# Fitting a minibinder to the arginine repressor

A surface rich in charged and polar side chains poses a hard chemical problem. Those groups are already well served by water, and a binder that covers them has to supply replacement partners at the right distances and angles. This site on the arginine repressor, spread over helices, strands and loops, is such a surface.

The target sequence: MLGKEIGKDQRQKRIQDIILRESVSTQAELVKLLAKEGVQVTQATVSRDINELRLVRVPIGKGRHRYALAQYGGDSDIEEQLARLFQSFVQDVDRGENILVIRTADGHASGVALLLDRWKRDDIVGTLAGEDTIMVVARSTHDGESLMEEFNALMLG

The starting design, a helical minibinder of 87 residues: SIEAYIKNIGVLQGEYEKMKEIGKAKSKEEMLALLAELLENDPQEIAESAARIERLGMKGFVQWELNQLKNMVKMNLEEIADMLAAQ

A model of the two together, with the target as the first chain:
Amino acid sequence: MLGKEIGKDQRQKRIQDIILRESVSTQAELVKLLAKEGVQVTQATVSRDINELRLVRVPIGKGRHRYALAQYGGDSDIEEQLARLFQSFVQDVDRGENILVIRTADGHASGVALLLDRWKRDDIVGTLAGEDTIMVVARSTHDGESLMEEFNALMLG
Amino acid sequence: SIEAYIKNIGVLQGEYEKMKEIGKAKSKEEMLALLAELLENDPQEIAESAARIERLGMKGFVQWELNQLKNMVKMNLEEIADMLAAQ
Repeated sequence: MLGKEIGKDQRQKRIQDIILRESVSTQAELVKLLAKEGVQVTQATVSRDINELRLVRVPIGKGRHRYALAQYGGDSDIEEQLARLFQSFVQDVDRGENILVIRTADGHASGVALLLDRWKRDDIVGTLAGEDTIMVVARSTHDGESLMEEFNALMLG
Repeated sequence: SIEAYIKNIGVLQGEYEKMKEIGKAKSKEEMLALLAELLENDPQEIAESAARIERLGMKGFVQWELNQLKNMVKMNLEEIADMLAAQ
């Protein structure tokens, strides 16, 4: 069923889908691709969307670049990157004792888990990721409770 | 075209100057009223701005917005540079 609501959230999801599906090098290309899908926006709006989504430009040779999700790109602050991924892709967090279970959009669990590992928290023993689920092992039940609060804060931003 | 990017930079620079003026607001309510015009009365954008003001404070919010606008200008300049290098 085709929804005709083109709010900011749906537009930004469309942008993310486009850059995952195609090699997009410029904002002008993104404006054209959105127009082909019935989404009419100015280049200024696309600039803001790219910035809010924290998309990065990744080299593809010969001085050319393409837009990509931040989890594939760069050296941004880890907590800022985690907040973006949690807000974009994390759907639920639950906890049993010292184990937290994070549910993600399909195919995004490993990227989120990689950033959790790079965070290098003393209270996280390790993570295991599937397609849409991450298991996070906290060092203690108390640490699990604290991490639960932090993960919820990352989701709410 | 490069002209489209230059036009976009002009728009972003105008928003930057408007945000500096909005930063002179004396209350959150005044700031949000001024922002509503800039955001074309978009309820979602206004609600997100209000939430961000609560988290960062008025001064922090303005600084954050100015930094975002600078980043967007930088992105446009980088794309212009790529286009000129390809010629």

All structures and outcomes here come from a structure prediction model, so real binding may differ. Each trial alters the parent sequence, meaning the best design so far, and is compared with it. Changes always refer to binder residues.

## Trial 1: M72Y

The calculation strongly disfavors M72Y. In the parent sequence, Met72 on binder helix 4 lies against the target's Ser47, Arg48 and Asn51. With tyrosine there, the model cannot place the binder reliably. A flexible methionine can mold itself to this helical surface, where a broad, rigid ring probably cannot. Met72 stays.

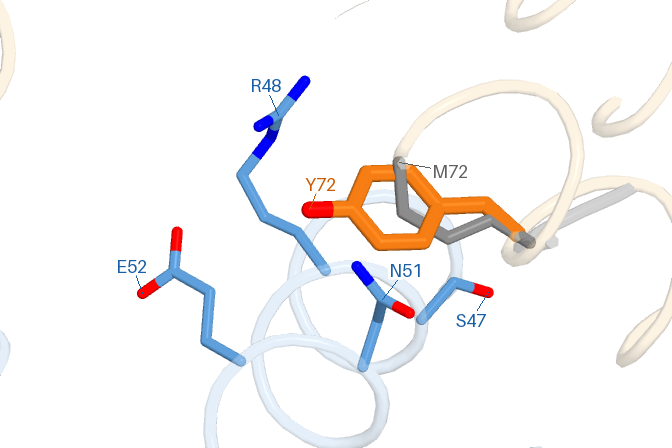
M72Y beside target Ser47, Arg48, Asn51 and Glu52, overlaid on the earlier pose, with the old side chain gray, the new one orange and target residues blue. The close-ups each come from a single predicted structure, whose polar contacts are dashed; the text counts only contacts that most of the models share.

## Trial 2: A4E/E78L

A4E/E78L scores about level with the parent sequence. Position 4, on helix 1, only grazes target Gln43 as either residue. On helix 4, Leu78 trades a salt bridge with target Arg57 for nonpolar contact with the same arginine, while binder Asn8 loses its hold on target Ala44 and Ser47. Gains and losses may cancel, and neither change is kept.

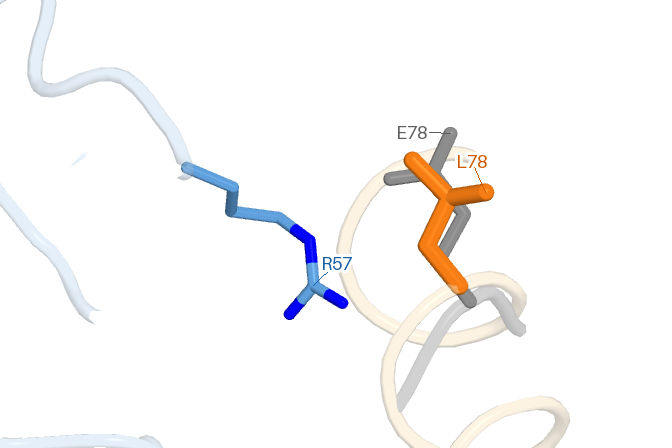
The E78L change next to target Arg57.

## Trial 3: Y5N/E78L

Y5N/E78L is predicted to boost binding greatly. Tyr5, on helix 1, rested against target Gln27 and Gln43 and hydrogen-bonded to the backbone of Gln27 and Ala28. The smaller Asn5 merely brushes Gln43, and Leu78 again lies against target Arg57.

Other helix 4 contacts rearrange. Binder Met75 moves from target Ile50 to Arg57, and binder Asp82 gains hydrogen bonds to target His65, although binder Glu79 loses its bond to the Gln27 side chain. Removing the bulky ring may let helix 4 settle better, but neither change was tested alone, so the credit belongs to the pair. This becomes the parent sequence.

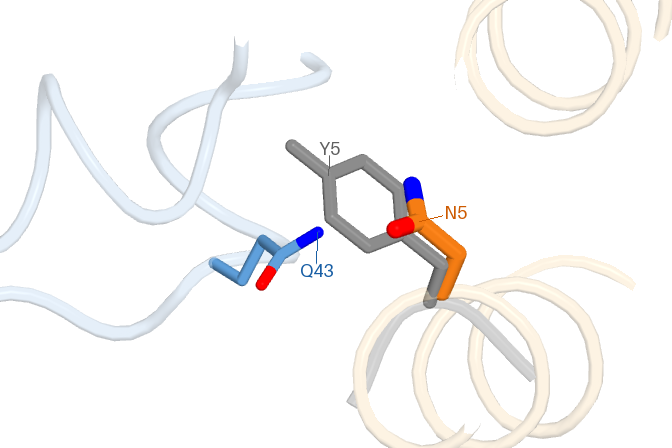
Y5N near target Gln43, with the old binder overlaid on the new pose.

## Trial 4: A81K

A81K is favored by the calculation. Neither alanine nor lysine makes a lasting target contact from this spot on helix 4, so the contacts do not explain the gain. Lysine may simply suit an exposed position on an acidic binder. The change is carried forward.

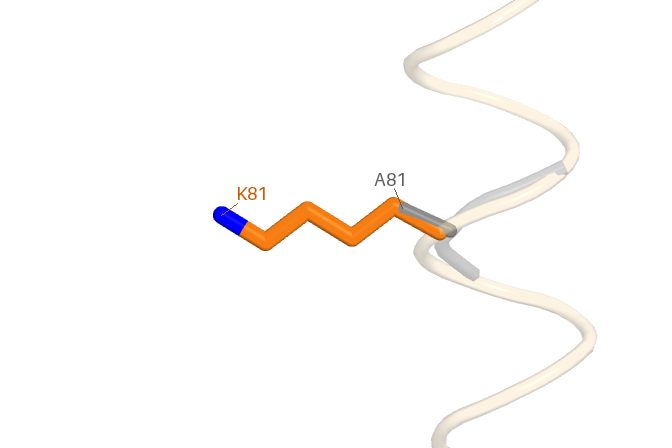
A81K, with no target residue close enough to draw.

## Trial 5: M58K

With M58K, the modelled interface improves. Position 58, also on helix 4, has no persistent target partner before or after, and binder Leu78 actually loses contact with target Arg57. Any benefit is presumably indirect, perhaps from replacing a greasy side chain with one that likes water. Lys58 joins the parent sequence.

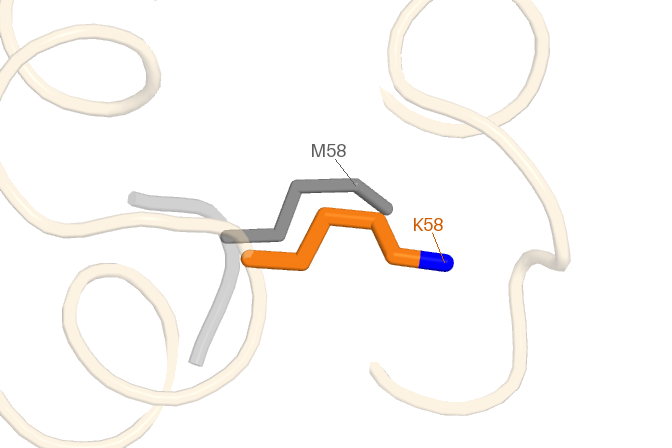
M58K, with no target residue near enough to show.

## Trial 6: E65K

E65K is computed to be unfavorable. Glu65, on helix 4, forms a salt bridge with target Arg48, whereas lysine finds no stable partner. Binder Asn8 gains a hydrogen bond to target Gln27, but that apparently cannot make up for turning an attractive charge into a repulsive one. Glu65 is retained.

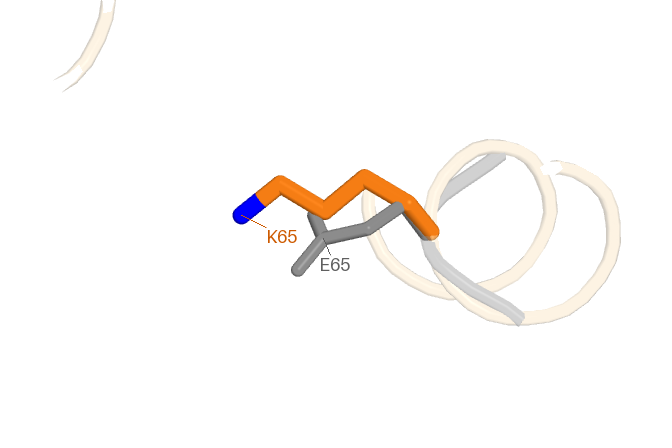
E65K, with the old binder overlaid on the new pose and no target residue close enough to draw.

## Trial 7: N5K

N5K scores far below the parent sequence. Asn5 makes only glancing contact with target Gln43, yet lysine here leaves the model without a dependable binding position. Size alone is an unlikely cause, since the starting design accommodated tyrosine. A positive charge may be unwelcome at this edge of the interface, and Asn5 remains.

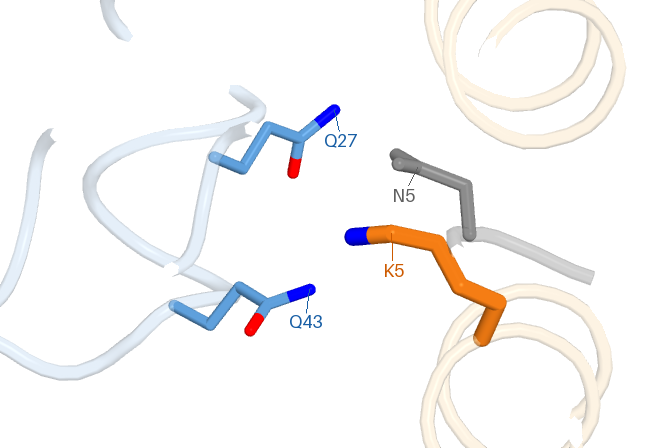
N5K near target Gln27 and Gln43.

## Trial 8: E48Q/N71H

E48Q/N71H is predicted to diminish binding. Binder Glu48, on helix 3, forms a salt bridge with target Lys8 but also sits near the like charge of target Glu52. Glutamine removes that repulsion and reduces the bridge to a hydrogen bond. On helix 4, His71 presses against target Asn51, which Asn71 only skimmed. The lost charge pair is a plausible cause, though histidine could contribute. Both changes are dropped.

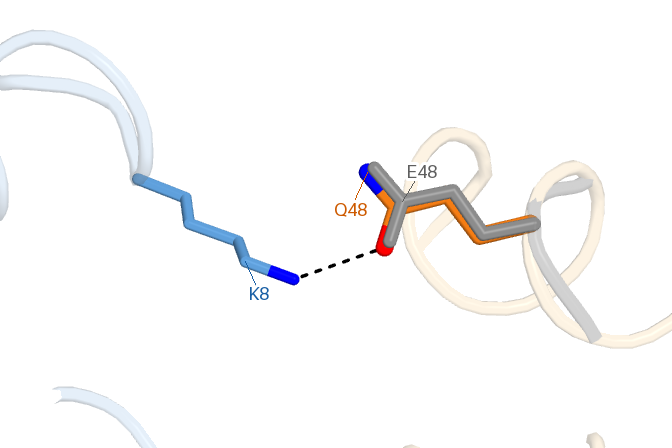
E48Q beside target Lys8, with the old binder overlaid on the new pose.

## Trial 9: E79L

The calculation disfavors E79L by a wide margin. Glu79, on helix 4, nestles against target Thr26, Gln27 and Tyr67, hydrogen-bonding to the Gln27 backbone and to Tyr67. With leucine, no convincing complex emerges. Leucine offers bulk but cannot accept hydrogen bonds, so it would probably cover these polar groups without satisfying them. The parent sequence stands.

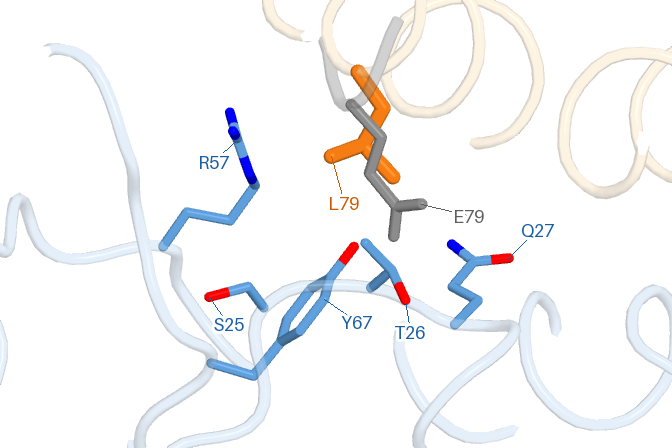
E79L among target Ser25, Thr26, Gln27, Arg57 and Tyr67, overlaid on the earlier pose.

## Trial 10: N8K

N8K is computed to be highly unfavorable. Binder Asn8, on helix 1, sits against target Gln43 and hydrogen-bonds to Ser47 and the backbone of Ala44. The lysine variant has no reliable docking position. A short amide can both donate and accept hydrogen bonds at close quarters, while lysine only donates and likely overshoots. Asn8 is kept.

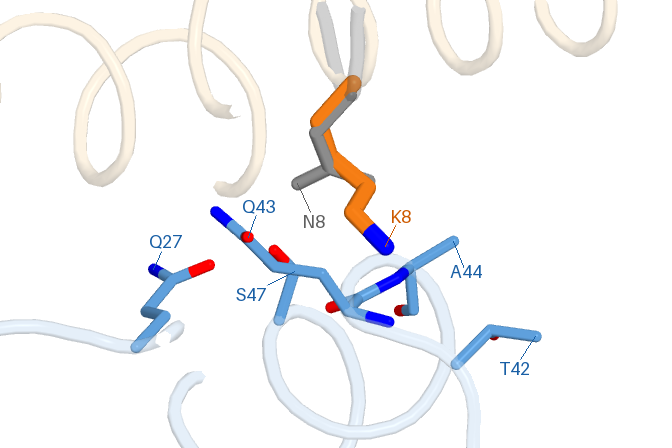
N8K near target Gln27, Thr42, Gln43, Ala44 and Ser47, overlaid on the earlier pose.

## Trial 11: L69K

The modelled interface deteriorates sharply with L69K. Leu69, on helix 4, has just marginal contact with target Arg48, and lysine has no lasting contact at all. Binder Gln68 gains a hydrogen bond to target Arg54, but binder Glu65 loses its salt bridge to Arg48. The added positive charge may repel that arginine or compete for Glu65, and losing leucine could also disturb the binder's own packing. The change is discarded.

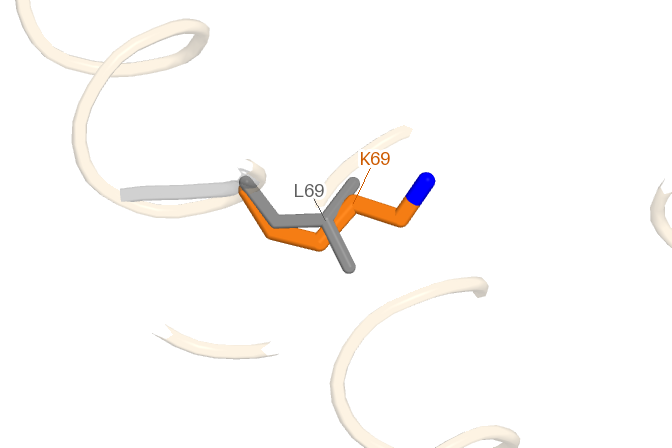
L69K, with the old binder overlaid on the new pose and no target residue close enough to draw.

## Trial 12: E65Q/M75K

E65Q/M75K is predicted to diminish binding severely. Neutral Gln65 gives up the salt bridge to target Arg48, echoing trial 6. Further along helix 4, Met75 lay against target Arg57, whereas Lys75 contacts target Ile50, perhaps pushed away by the arginine's charge. Both changes make the binder less complementary to a basic surface, but their shares of the loss cannot be separated. Neither is adopted.

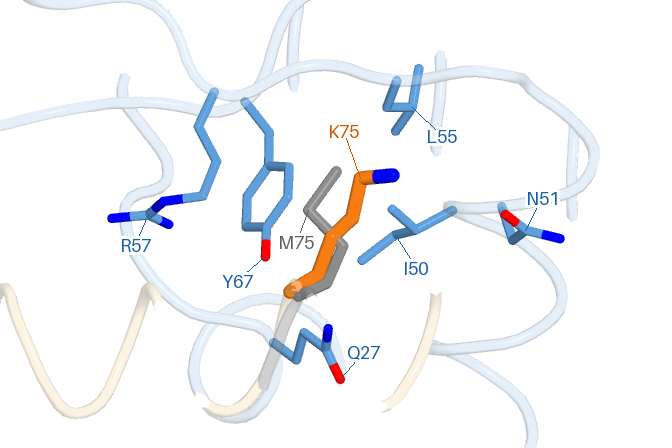
M75K with target Gln27, Ile50, Asn51, Leu55, Arg57 and Tyr67.

## Trial 13: E48D

E48D scores below the parent sequence. Aspartate keeps the salt bridge to target Lys8 and is no longer close to target Glu52. However, the binder shifts position, and its Gln44 loses a hydrogen bond to target Asp9. The shorter side chain may preserve the bridge only by pulling the binder out of register, suggesting that reach matters as well as charge. Glu48 stays.

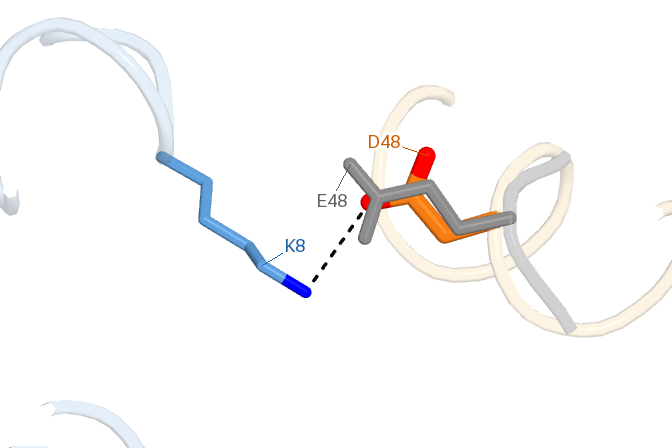
E48D beside target Lys8, with the old binder overlaid on the new pose.

## Trial 14: N76M

N76M is heavily disfavored by the calculation. In the parent sequence, Asn76 on helix 4 hydrogen-bonds to target Gln27, Gln43 and Ser47. Methionine only leans on Gln27, and although binder Leu78 regains contact with target Arg57, nonpolar contact seems a poor substitute for that network. The asparagine is retained.

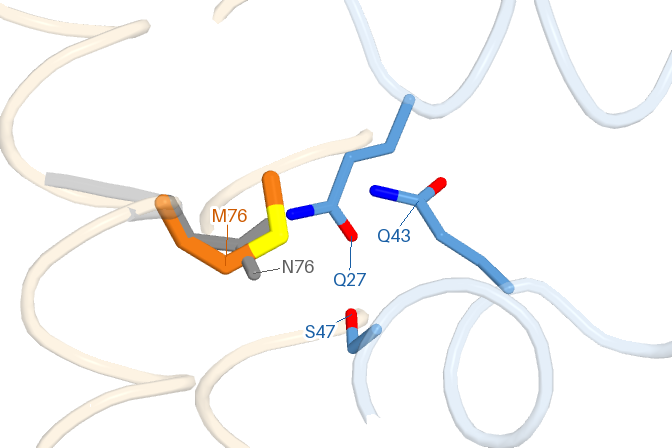
N76M with target Gln27, Gln43 and Ser47, the old binder overlaid on the new pose.

## Trial 15: E79T

With E79T, the modelled interface deteriorates drastically. As with leucine, the model finds no trustworthy arrangement of the complex. Threonine is polar, but it is uncharged and probably too short to reach target Tyr67 and the Gln27 backbone. Together, the substitutions suggest that this spot needs a long side chain tipped with hydrogen bond acceptors. Glu79 remains.

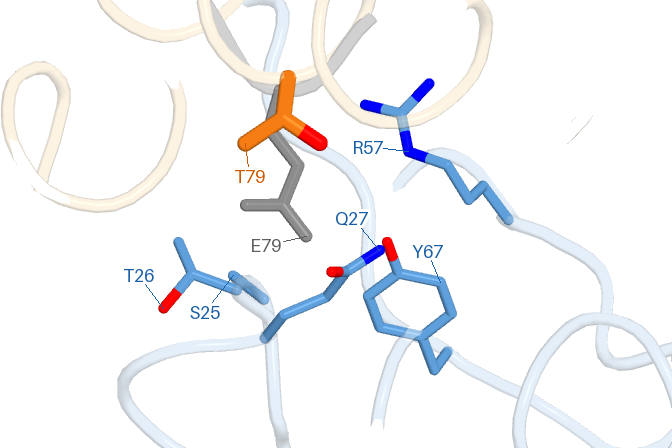
E79T among target Ser25, Thr26, Gln27, Arg57 and Tyr67, overlaid on the earlier pose.

## Trial 16: A4M/E48Q

A4M/E48Q is computed to be unfavorable. On helix 1, Met4 reaches target Ala28, where Ala4 only brushed target Gln43. Binder Gln48 again makes a hydrogen bond to target Lys8 in place of the salt bridge. Both pairs containing E48Q fall below the parent sequence, which points toward the lost charge without isolating it. These changes are not kept.

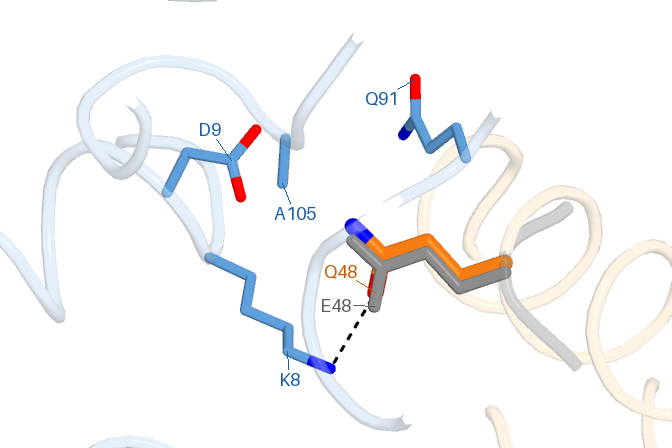
E48Q with target Lys8, Asp9, Gln91 and Ala105, the old binder overlaid on the new pose.

## What this target wants from a binder

The best design is the one from trial 5, carrying Y5N/M58K/E78L/A81K. It scores far above the starting design, and its interface is predicted with confidence.

Its sequence: SIEANIKNIGVLQGEYEKMKEIGKAKSKEEMLALLAELLENDPQEIAESAARIERLGKKGFVQWELNQLKNMVKMNLLEIKDMLAAQ

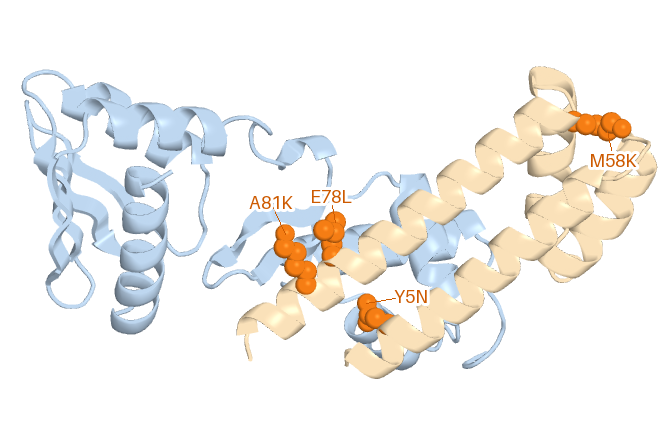
The final complex, with the target pale blue, the binder pale orange and side chains that differ from the start as orange spheres.

The predictions favor an interface carried mainly by binder helix 4 and anchored by precise polar contacts. Glutamate at 79 reaches target Tyr67 and the Gln27 backbone, while compact asparagines at 8 and 76 serve the patch around target Gln43 and Ser47. Flexible methionine suits position 72, and binder Met75 and Leu12 add nonpolar contact with target Arg57 and Ala44, respectively.

Around this core, the favored design meets positive charges with acids. Binder Glu45 and Glu48 pair with target Lys8, binder Glu15 and Glu65 with target Arg48, and binder Asp82 with target Arg57. Of these, only 48 and 65 were varied, and no variant there matched glutamate. The calculation also prefers Asn5 together with Leu78, and lysines at 58 and 81, away from the target.

By the same predictions, the things to avoid are lysine at binder positions 5, 8, 65, 69 and possibly 75, a bulky ring at 72, nonpolar replacements at 76 or 79, and shorter side chains at 48 or 79.